Side-chain edits to an antibody Fv against a paired amphipathic helix protein

The target was a paired amphipathic helix protein from Trifolieae, possibly a single domain of it.

Target sequence: MKRIYADRPVIDHAYVSEYMHKLKDRFLNAPHVFPSFINIVSSYLHGEKSFDVVIREVGLLFEGNGDDLIDELNNWFSS

Starting Fv, with heavy (H:) and light (L:) chains each numbered sequentially: VH: EVQLVESGGGLVQPKGSLKLSCAASGFPFGRYYMNWVRQAPGKGLEWVARISSIYVDYVTYYADSVKDRFTISRDDSQSMLYLQMNNLKTEDTAMYYCVRTPPPYWGQGTSVTVSS VL: DIQMTQSPASLSASVGETVTITCRASGNINSFVAWFQQKQGKSPQLLVYNTNKLADGVPSRFSGSGSGTQYSLKINSLQPEDFGSYYCQHSSASTWTFGGGTKLEIK

Predicted complex (target, then binder):
């Protein structure tokens, strides 16, 4: 996926790795969250769930403690 | 540059009603849970109500002290959060804050006084 | 719902001292505990979130710790600007709960 607008970050392996580290650190004391997130995103990547369904499931998983992280994820997919 | 501006506070008699508003800017408002928190004069912080984001279909939650009297709502197209307060009691007298999280941003508050 | 019991309710200390404020949850919680500072006449400001993560711009003399039912905020080497009120807060799936607050006053 290429960056189309100058103000948006380039989505590459380093960006994704940094995002995953932020997510894991945020929910360090809720250890089920990171594996569940990976499973949800995997369903999207395998074409089993739409992006809207994935975002809703991630919203339920994060329980209001990760709205900023969901916002980042939305910006990545909406480009 | 996140900004939250509360309004609609004032003096109201017991059993009266009042609607508070919070104008939000500087972030994609519909993607965030929003809260009302109040503080009675000289007292601590008390959570009042919460409304979830569009991601979880705008589910509402209330403190027991305000349940069935207060209604939290939002209008994402206008970036507005609301608190409808009915059957007001003197113990509802407080500064009311609009709060986004994460990370938390607080408005300046709007003052509500419930007095005869 | 989980109750947060904050202690002490008030505390007097001198500049340069180290103080600790505690919150006890009525049952085990998942460590989504935050600490806020409120100066008189101002809105609360975040110090610590997720038990032990410092908010941006907060001096390193502040630190948070805890697990299970016991959580603490420590302020090393108090400065004049640190006097005010402090609140712990827990975020559950449905509700927020604040501790009763601690007023930190200059001795």
């Amino acid at each position: 996926m290429k960056r189309i607008y100058a103000d948006r970050p380039v989505i590459d392996h380093a960006y994704v790795s940094e995002y995953m580290h932020k997510l894991k650190d945020r929910f360090l004391n809720a250890p089920h969250v990171f594996p569940s997130f990976i499973n949800i995103v995997s369903s999207y990547l395998h074409g089993e769930k739409s992006f809207d369904v994935v975002i809703r499931e991630v919203g339920l998983l994060f329980e209001g403690n990760g709205d900023d992280l969901i916002d980042e994820l939305n910006n990545w997919f909406s480009s | 540059e996140v900004q939250l501006v509360e309004s609609g506070g004032g003096l109201v008699q017991p059993k009266g009603s009042l609607k508070l508003s919070c104008a939000a800017s500087g972030f994609p408002f519909g993607r965030y849970y929003m809260n009302w928190v109040r503080q009675a004069p000289g007292k601590g912080l008390e959570w009042v109500a919460r409304i979830s984001s569009i991601y979880v279909d705008y589910v509402t939650y209330y403190a027991d002290s305000v349940k069935d009297r207060f209604t939290i709502s939002r209008d994402d197209s206008q970036s507005m959060l609301y608190l409808q307060m009915n059957n007001l009691k003197t113990e509802d007298t407080a500064m009311y804050y609009c709060v986004r999280t994460p990370p938390p941003y607080w408005g300046q508050g709007t003052s509500v006084t419930v007095s005869s | 719902d989980i109750q947060m019991t904050q202690s002490p309710a008030s505390l007097s200390a001198s500049v340069g001292e180290t103080v600790t404020i505690t919150c006890r949850a009525s049952g085990n919680i998942n460590s989504f505990v935050a600490w806020f500072q409120q100066k008189q006449g101002k809105s609360p400001q975040l110090l610590v979130y997720n038990t032990n993560k410092l908010a941006d711009g907060v001096p390193s003399r502040f630190s948070g710790s805890g697990s299970g039912t016991q959580y603490s905020l420590k302020i090393n080497s108090l400065q004049p600007e640190d006097f005010g009120s402090y609140y712990c807060q827990h975020s559950s799936a449905s509700t927020w709960t604040f501790g009763g607050g601690t007023k930190l006053e200059i001795k």

All structures and effects on binding were computed predictions, and none was measured.

Variant 1. Evaluated H:Y55F. This binder was predicted to bind more weakly than the parent, the best design so far, which here was the starting Fv. H:Tyr55 in CDR-H2 had rested against the target's Ile55 and Ile70 and made a hydrogen bond to Asn74 (target residues carry no prefix). With phenylalanine, the complex could not be modelled with confidence. The two side chains differ only by a hydroxyl, so the bond to Asn74 probably mattered in addition to the hydrophobic contact. The edit was dropped.

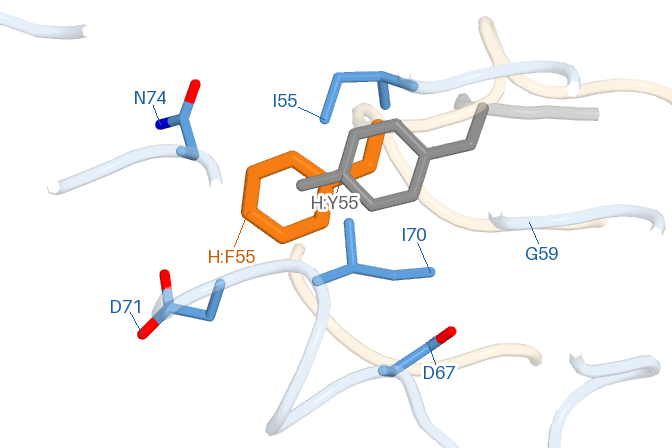
H:Y55F near the target's Ile55, Ile70 and Asn74, with the old side chain in gray, the new one in orange and target residues in blue. Dashes in these pictures mark polar contacts in a single prediction; the text follows the consensus of the predictions, so the two can differ.

Variant 2. Here H:P102T + L:F32W raised predicted binding. H:Pro102 in CDR-H3 had lain along the target from Asn65 to Asp68. Threonine kept the contact with Asn65 and formed a hydrogen bond to the backbone of Gly64, while the neighboring H:Pro103 came to rest against Asp68. Proline has no hydrogen-bond donor, so threonine may have been better suited to the exposed backbone of this target loop. In CDR-L1, L:Trp32 touched Phe27, Ala30 and Asn65 just as phenylalanine had, though with a larger ring. The edits came together, so neither could be credited alone. Both were carried forward in the new parent.

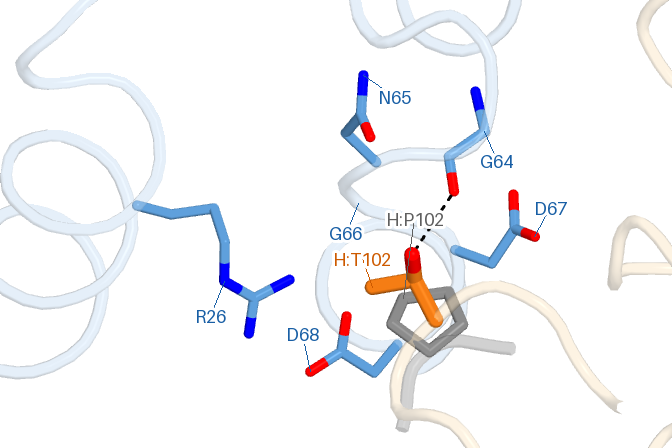
H:P102T beside the target's Gly64, Asn65, Gly66, Asp67 and Asp68.

Variant 3. The binder with H:Y32R was expected to bind the target less avidly than the parent. H:Tyr32 in CDR-H1 had covered Asp67, Asp68 and Asp71 on a target helix and hydrogen-bonded to Asp71. Arginine formed a salt bridge with Asp71 and still touched Asp67, but no longer reached Asp68. The surroundings shifted too: H:Pro28 lost Asp71, H:Pro103 lost Asp68, and H:Tyr55 traded its hydrogen bond to Asn74 for one to Asp71. A positive charge complements an acidic patch, but it apparently did not make up for the packing that the ring had supported. The parent was kept.

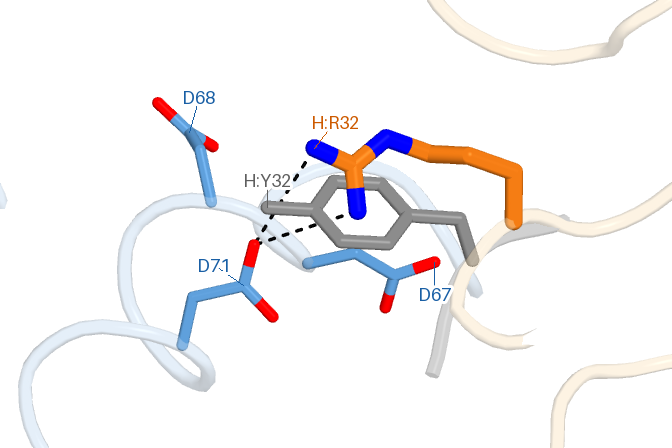
H:Y32R with the target's Asp67, Asp68 and Asp71.

Variant 4. H:Y32M appeared strongly detrimental to predicted binding. The tyrosine's contacts with the aspartates gave way to a model with no reliable placement of the binder. Methionine is flexible and largely nonpolar, and it offers neither a flat ring nor a donor for Asp71, which plausibly made it a poor match for so polar a surface. The edit was discarded.

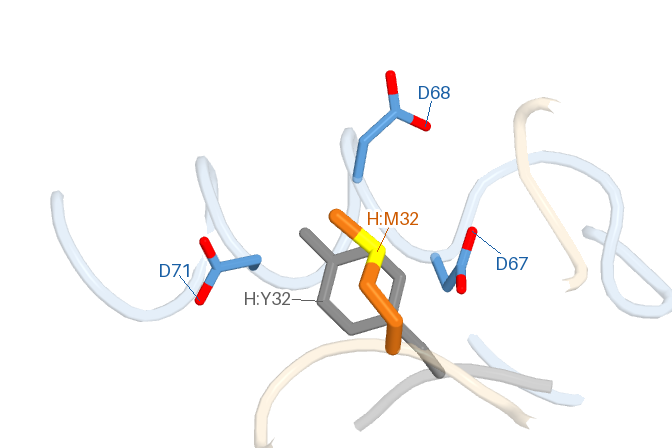
H:Y32M facing the target's Asp67, Asp68 and Asp71.

Variant 5. For H:Y32K, the computed effect on binding was very unfavorable. Lysine could in principle have paired with the aspartates that H:Tyr32 had covered, but no dependable binding geometry emerged. Together with the arginine result, this suggested that the site needed the shape of tyrosine more than it needed an opposite charge. H:Tyr32 stayed.

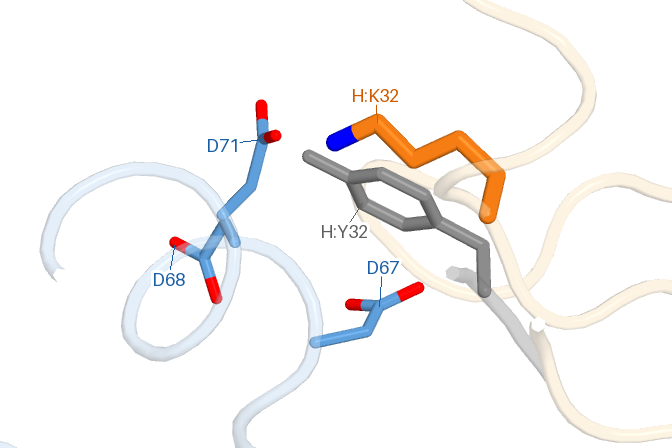
H:Y32K shown against Asp67, Asp68 and Asp71 of the target.

Variant 6. The H:Y33K change badly hurt predicted binding. H:Tyr33, the next residue in CDR-H1, had leaned on Glu63 and Gly64 and taken part in a backbone hydrogen bond with Asp67. The lysine variant could not be placed on the target with any certainty. A broad ring can lie closely against a glycine-containing loop, and a thin, mobile side chain probably could not replace that surface, even with an acidic residue nearby. The parent was unchanged.

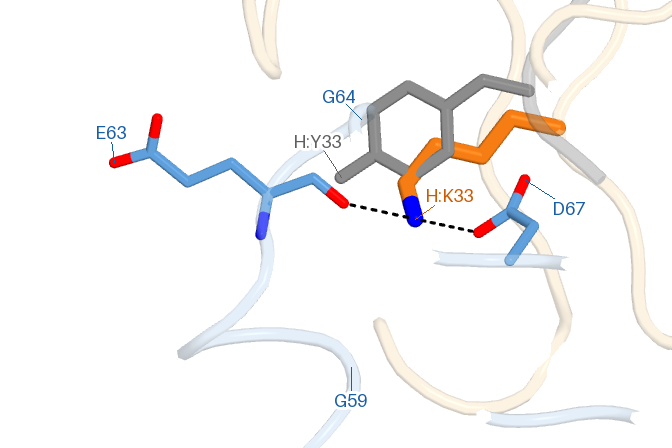
H:Y33K near the target's Gly59, Glu63, Gly64 and Asp67.

Variant 7. Evaluated L:S31G. This binder was predicted to bind more strongly than the parent. L:Ser31 in CDR-L1 had simply rested against Asn29, in a target loop, whereas glycine made a backbone hydrogen bond to it. Removing the side chain may have let the main chain approach more closely or adopt a better angle. A backbone hydrogen bond also appeared between H:Ile54 and Arg56, hinting at a small adjustment of the whole Fv. This variant became the parent.

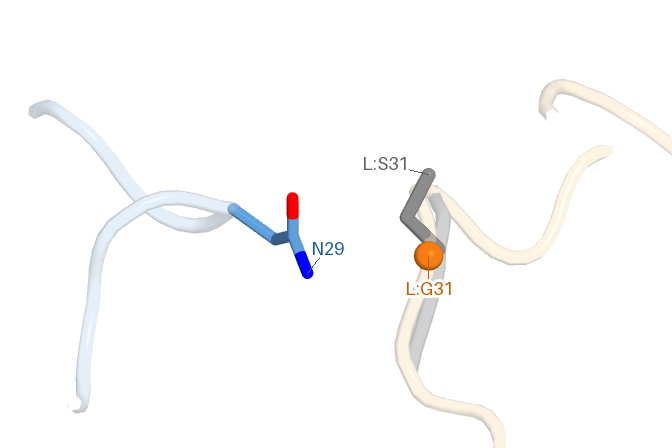
L:S31G next to the target's Asn29.

Variant 8. Here H:Y32H + H:D57G sharply lowered predicted binding. The parent had H:Tyr32 on the acidic helix and H:Asp57, in CDR-H2, in a salt bridge with Arg56. The variant yielded no trustworthy model of the complex. Histidine is aromatic but shorter than tyrosine, and glycine cannot pair with arginine, so either edit could have been responsible. Neither was retained.

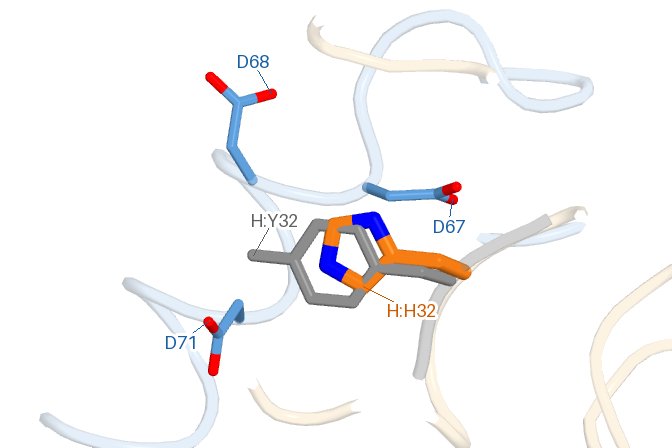
H:Y32H, with the variant laid onto the earlier design's pose, near the target's Asp67, Asp68 and Asp71.

Variant 9. The binder with L:K53R was expected to bind about as avidly as the parent. L:Lys53 in CDR-L2 had formed a salt bridge with Asp25, and arginine formed one as well. Either positive side chain seemed able to serve this helical aspartate, with no evident benefit from the larger guanidinium group. The parent kept its lysine.

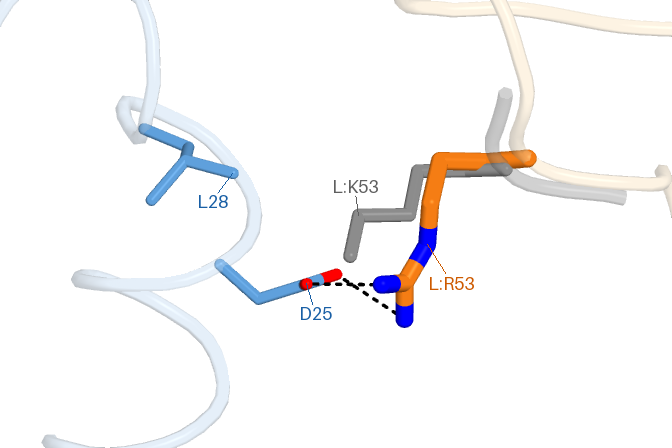
L:K53R with the target's Asp25 and Leu28.

Variant 10. L:K53R + L:S91N appeared inconsequential for predicted binding. L:Arg53 again preserved the salt bridge with Asp25. In CDR-L3, L:Ser91 had only grazed Asn65, and the longer asparagine reached it with a hydrogen bond. Since L:K53R alone had been neutral, the new bond seemed to add little, perhaps because it merely replaced hydrogen bonds to water. The edits were not carried forward.

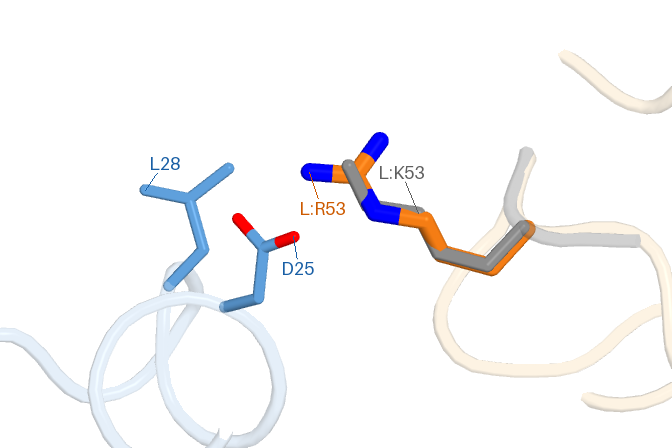
L:K53R, one edit of this pair, beside the target's Asp25 and Leu28.

Variant 11. For H:Y55V, the modelled effect on binding was unfavorable. Valine still touched Ile55 but lost the tyrosine's contact with Ile70 and its hydrogen bond to Asn74. The backbone bond between H:Ile54 and Arg56 also disappeared, and a new one between L:Asn30 and Asn29 did not compensate. Both phenylalanine and valine had now fallen short here, suggesting that the position needed tyrosine's reach and polar tip as well as hydrophobic bulk. The edit was dropped.

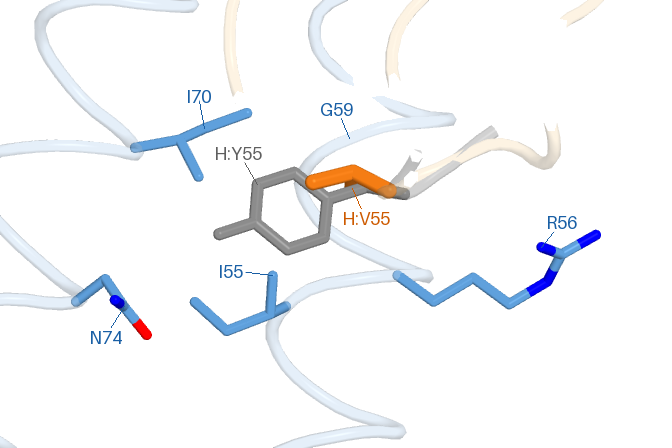
H:Y55V among the target's Ile55, Arg56, Ile70 and Asn74.

Variant 12. The H:T102V change severely hurt predicted binding. H:Thr102 had hydrogen-bonded to the Gly64 backbone and touched Asn65, but with valine the binder's position became uncertain. Valine has nearly the same shape, with a methyl in place of the hydroxyl, so it probably pressed a nonpolar group against backbone that needed a polar partner. The original proline also lacked a hydroxyl and had been accommodated, although it had a different shape and lay differently along the loop. Threonine was kept.

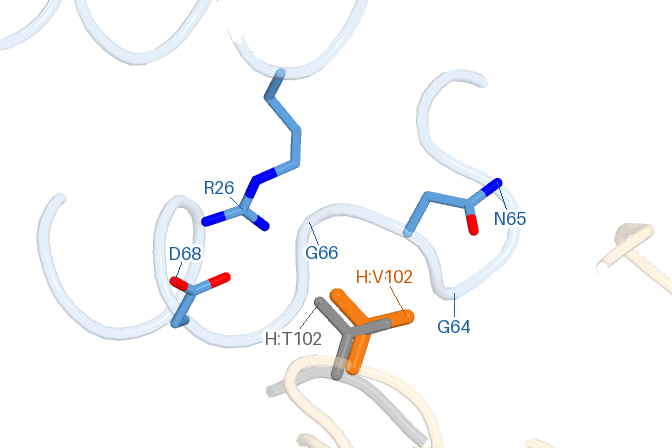
H:T102V, with the variant laid onto the earlier design's pose, by the target's Gly64, Asn65, Gly66 and Asp68.

Variant 13. Evaluated H:T101K. This binder was predicted to bind more strongly than the parent. H:Thr101 in CDR-H3 had made only marginal contact with Gly64. Lysine lay against Gly64 and formed hydrogen bonds to its backbone and to Asn65. The longer side chain presumably carried a good donor to acceptors that threonine could not reach. Although Glu63 was close by, no salt bridge was seen. The edit was carried forward in a new parent.

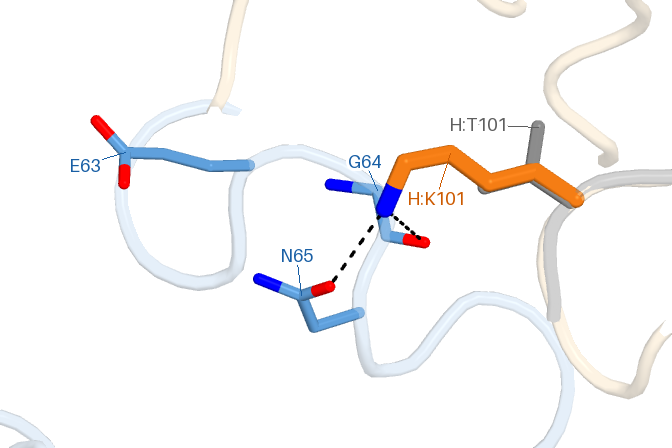
H:T101K beside the target's Glu63, Gly64 and Asn65.

Variant 14. Here H:P103L + L:T51G lowered predicted binding. H:Pro103 in CDR-H3 had sat against Asp68, whereas leucine only brushed Asp68 and Arg26. L:Thr51 in CDR-L2 had been in faint contact with Asn29, and glycine made no lasting contact at all. H:Lys101 gained a hydrogen bond to the Glu63 backbone, and H:Thr102 gained bonds to the backbone and side chain of Asp67. However, H:Thr102 left Asn65, and H:Tyr32 lost both its packing and its hydrogen bond with Asp71. Losing the rigid proline may have reshaped CDR-H3 at the expense of H:Tyr32, but the effects of the two edits could not be separated. Both were discarded.

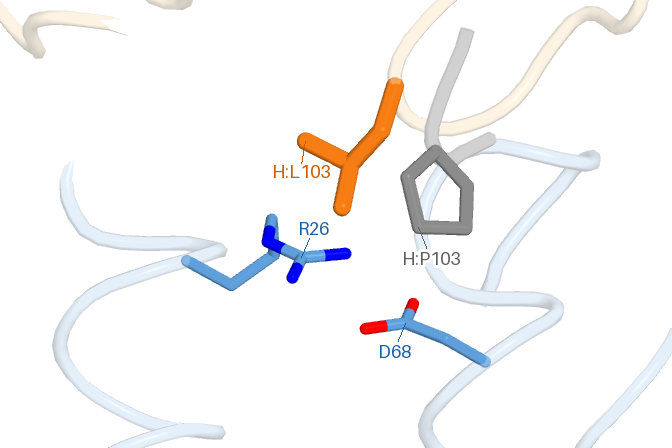
H:P103L with the target's Arg26 and Asp68.

Variant 15. The binder with H:R31K was expected to bind far less avidly than the parent. H:Arg31 in CDR-H1 had lain against Asp71 and Asn74, with a salt bridge to Asp71 and a hydrogen bond to Asn75. Lysine retained only the salt bridge. Arginine's flat guanidinium group can engage several neighbors at once, which probably explained why conserving the charge was not enough. This contrasted with L:Lys53, where a salt bridge was the only role and the two residues were interchangeable. The parent was kept.

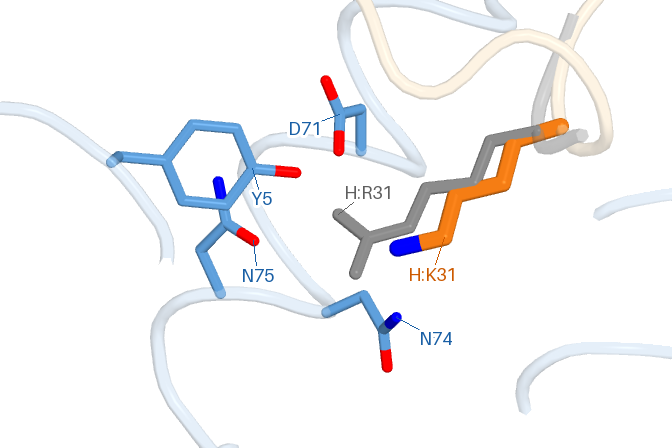
H:R31K near the target's Asp71, Asn74 and Asn75.

The best design overall was variant 13, which carried H:T101K + H:P102T + L:S31G + L:F32W. It was predicted to bind far better than the starting Fv, and its interface was modelled with confidence.

Final sequence: VH: EVQLVESGGGLVQPKGSLKLSCAASGFPFGRYYMNWVRQAPGKGLEWVARISSIYVDYVTYYADSVKDRFTISRDDSQSMLYLQMNNLKTEDTAMYYCVRKTPPYWGQGTSVTVSS VL: DIQMTQSPASLSASVGETVTITCRASGNINGWVAWFQQKQGKSPQLLVYNTNKLADGVPSRFSGSGSGTQYSLKINSLQPEDFGSYYCQHSSASTWTFGGGTKLEIK

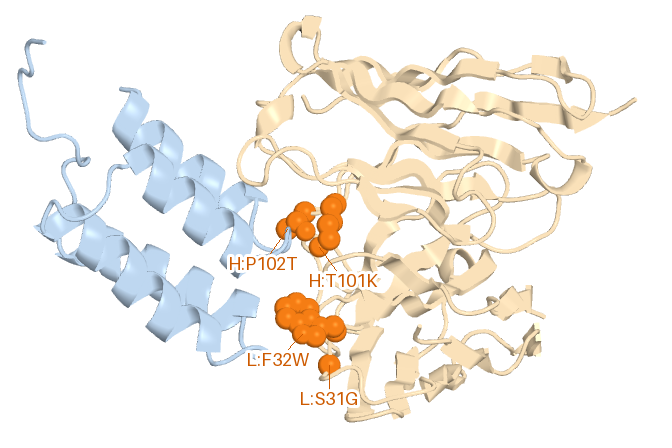
The whole final complex, with the target in pale blue, the binder in pale orange and the side chains that differ from the start as orange spheres.

On the target helix running from Asp67 to Asn75, the predictions favored keeping the original heavy-chain residues. H:Arg31 spanned Asp71, Asn74 and Asn75, and H:Tyr32 covered the aspartates, with H:Pro28 and H:Pro103 packed alongside. H:Tyr55 joined hydrophobic contact at Ile55 and Ile70 to a hydrogen bond with Asn74. At the Glu63 to Asn65 loop, they favored the ring of H:Tyr33 together with donors able to reach the Gly64 backbone, namely H:Lys101 and H:Thr102.

On the light chain, the predictions favored glycine at L:31 for a backbone bond to Asn29, and accepted either lysine or arginine at L:53 opposite Asp25. The best design also had L:Trp32 against Phe27, Asn29 and Asn65, and H:Asp57 paired with Arg56, although neither position was tested alone. The predictions argued against trading interface tyrosines for positive charges just because the target is acidic, removing the hydroxyl at H:55 or H:102, and replacing H:Arg31 with lysine. They also gave no reason to pursue new hydrogen bonds at the cost of the established contacts around Asp71.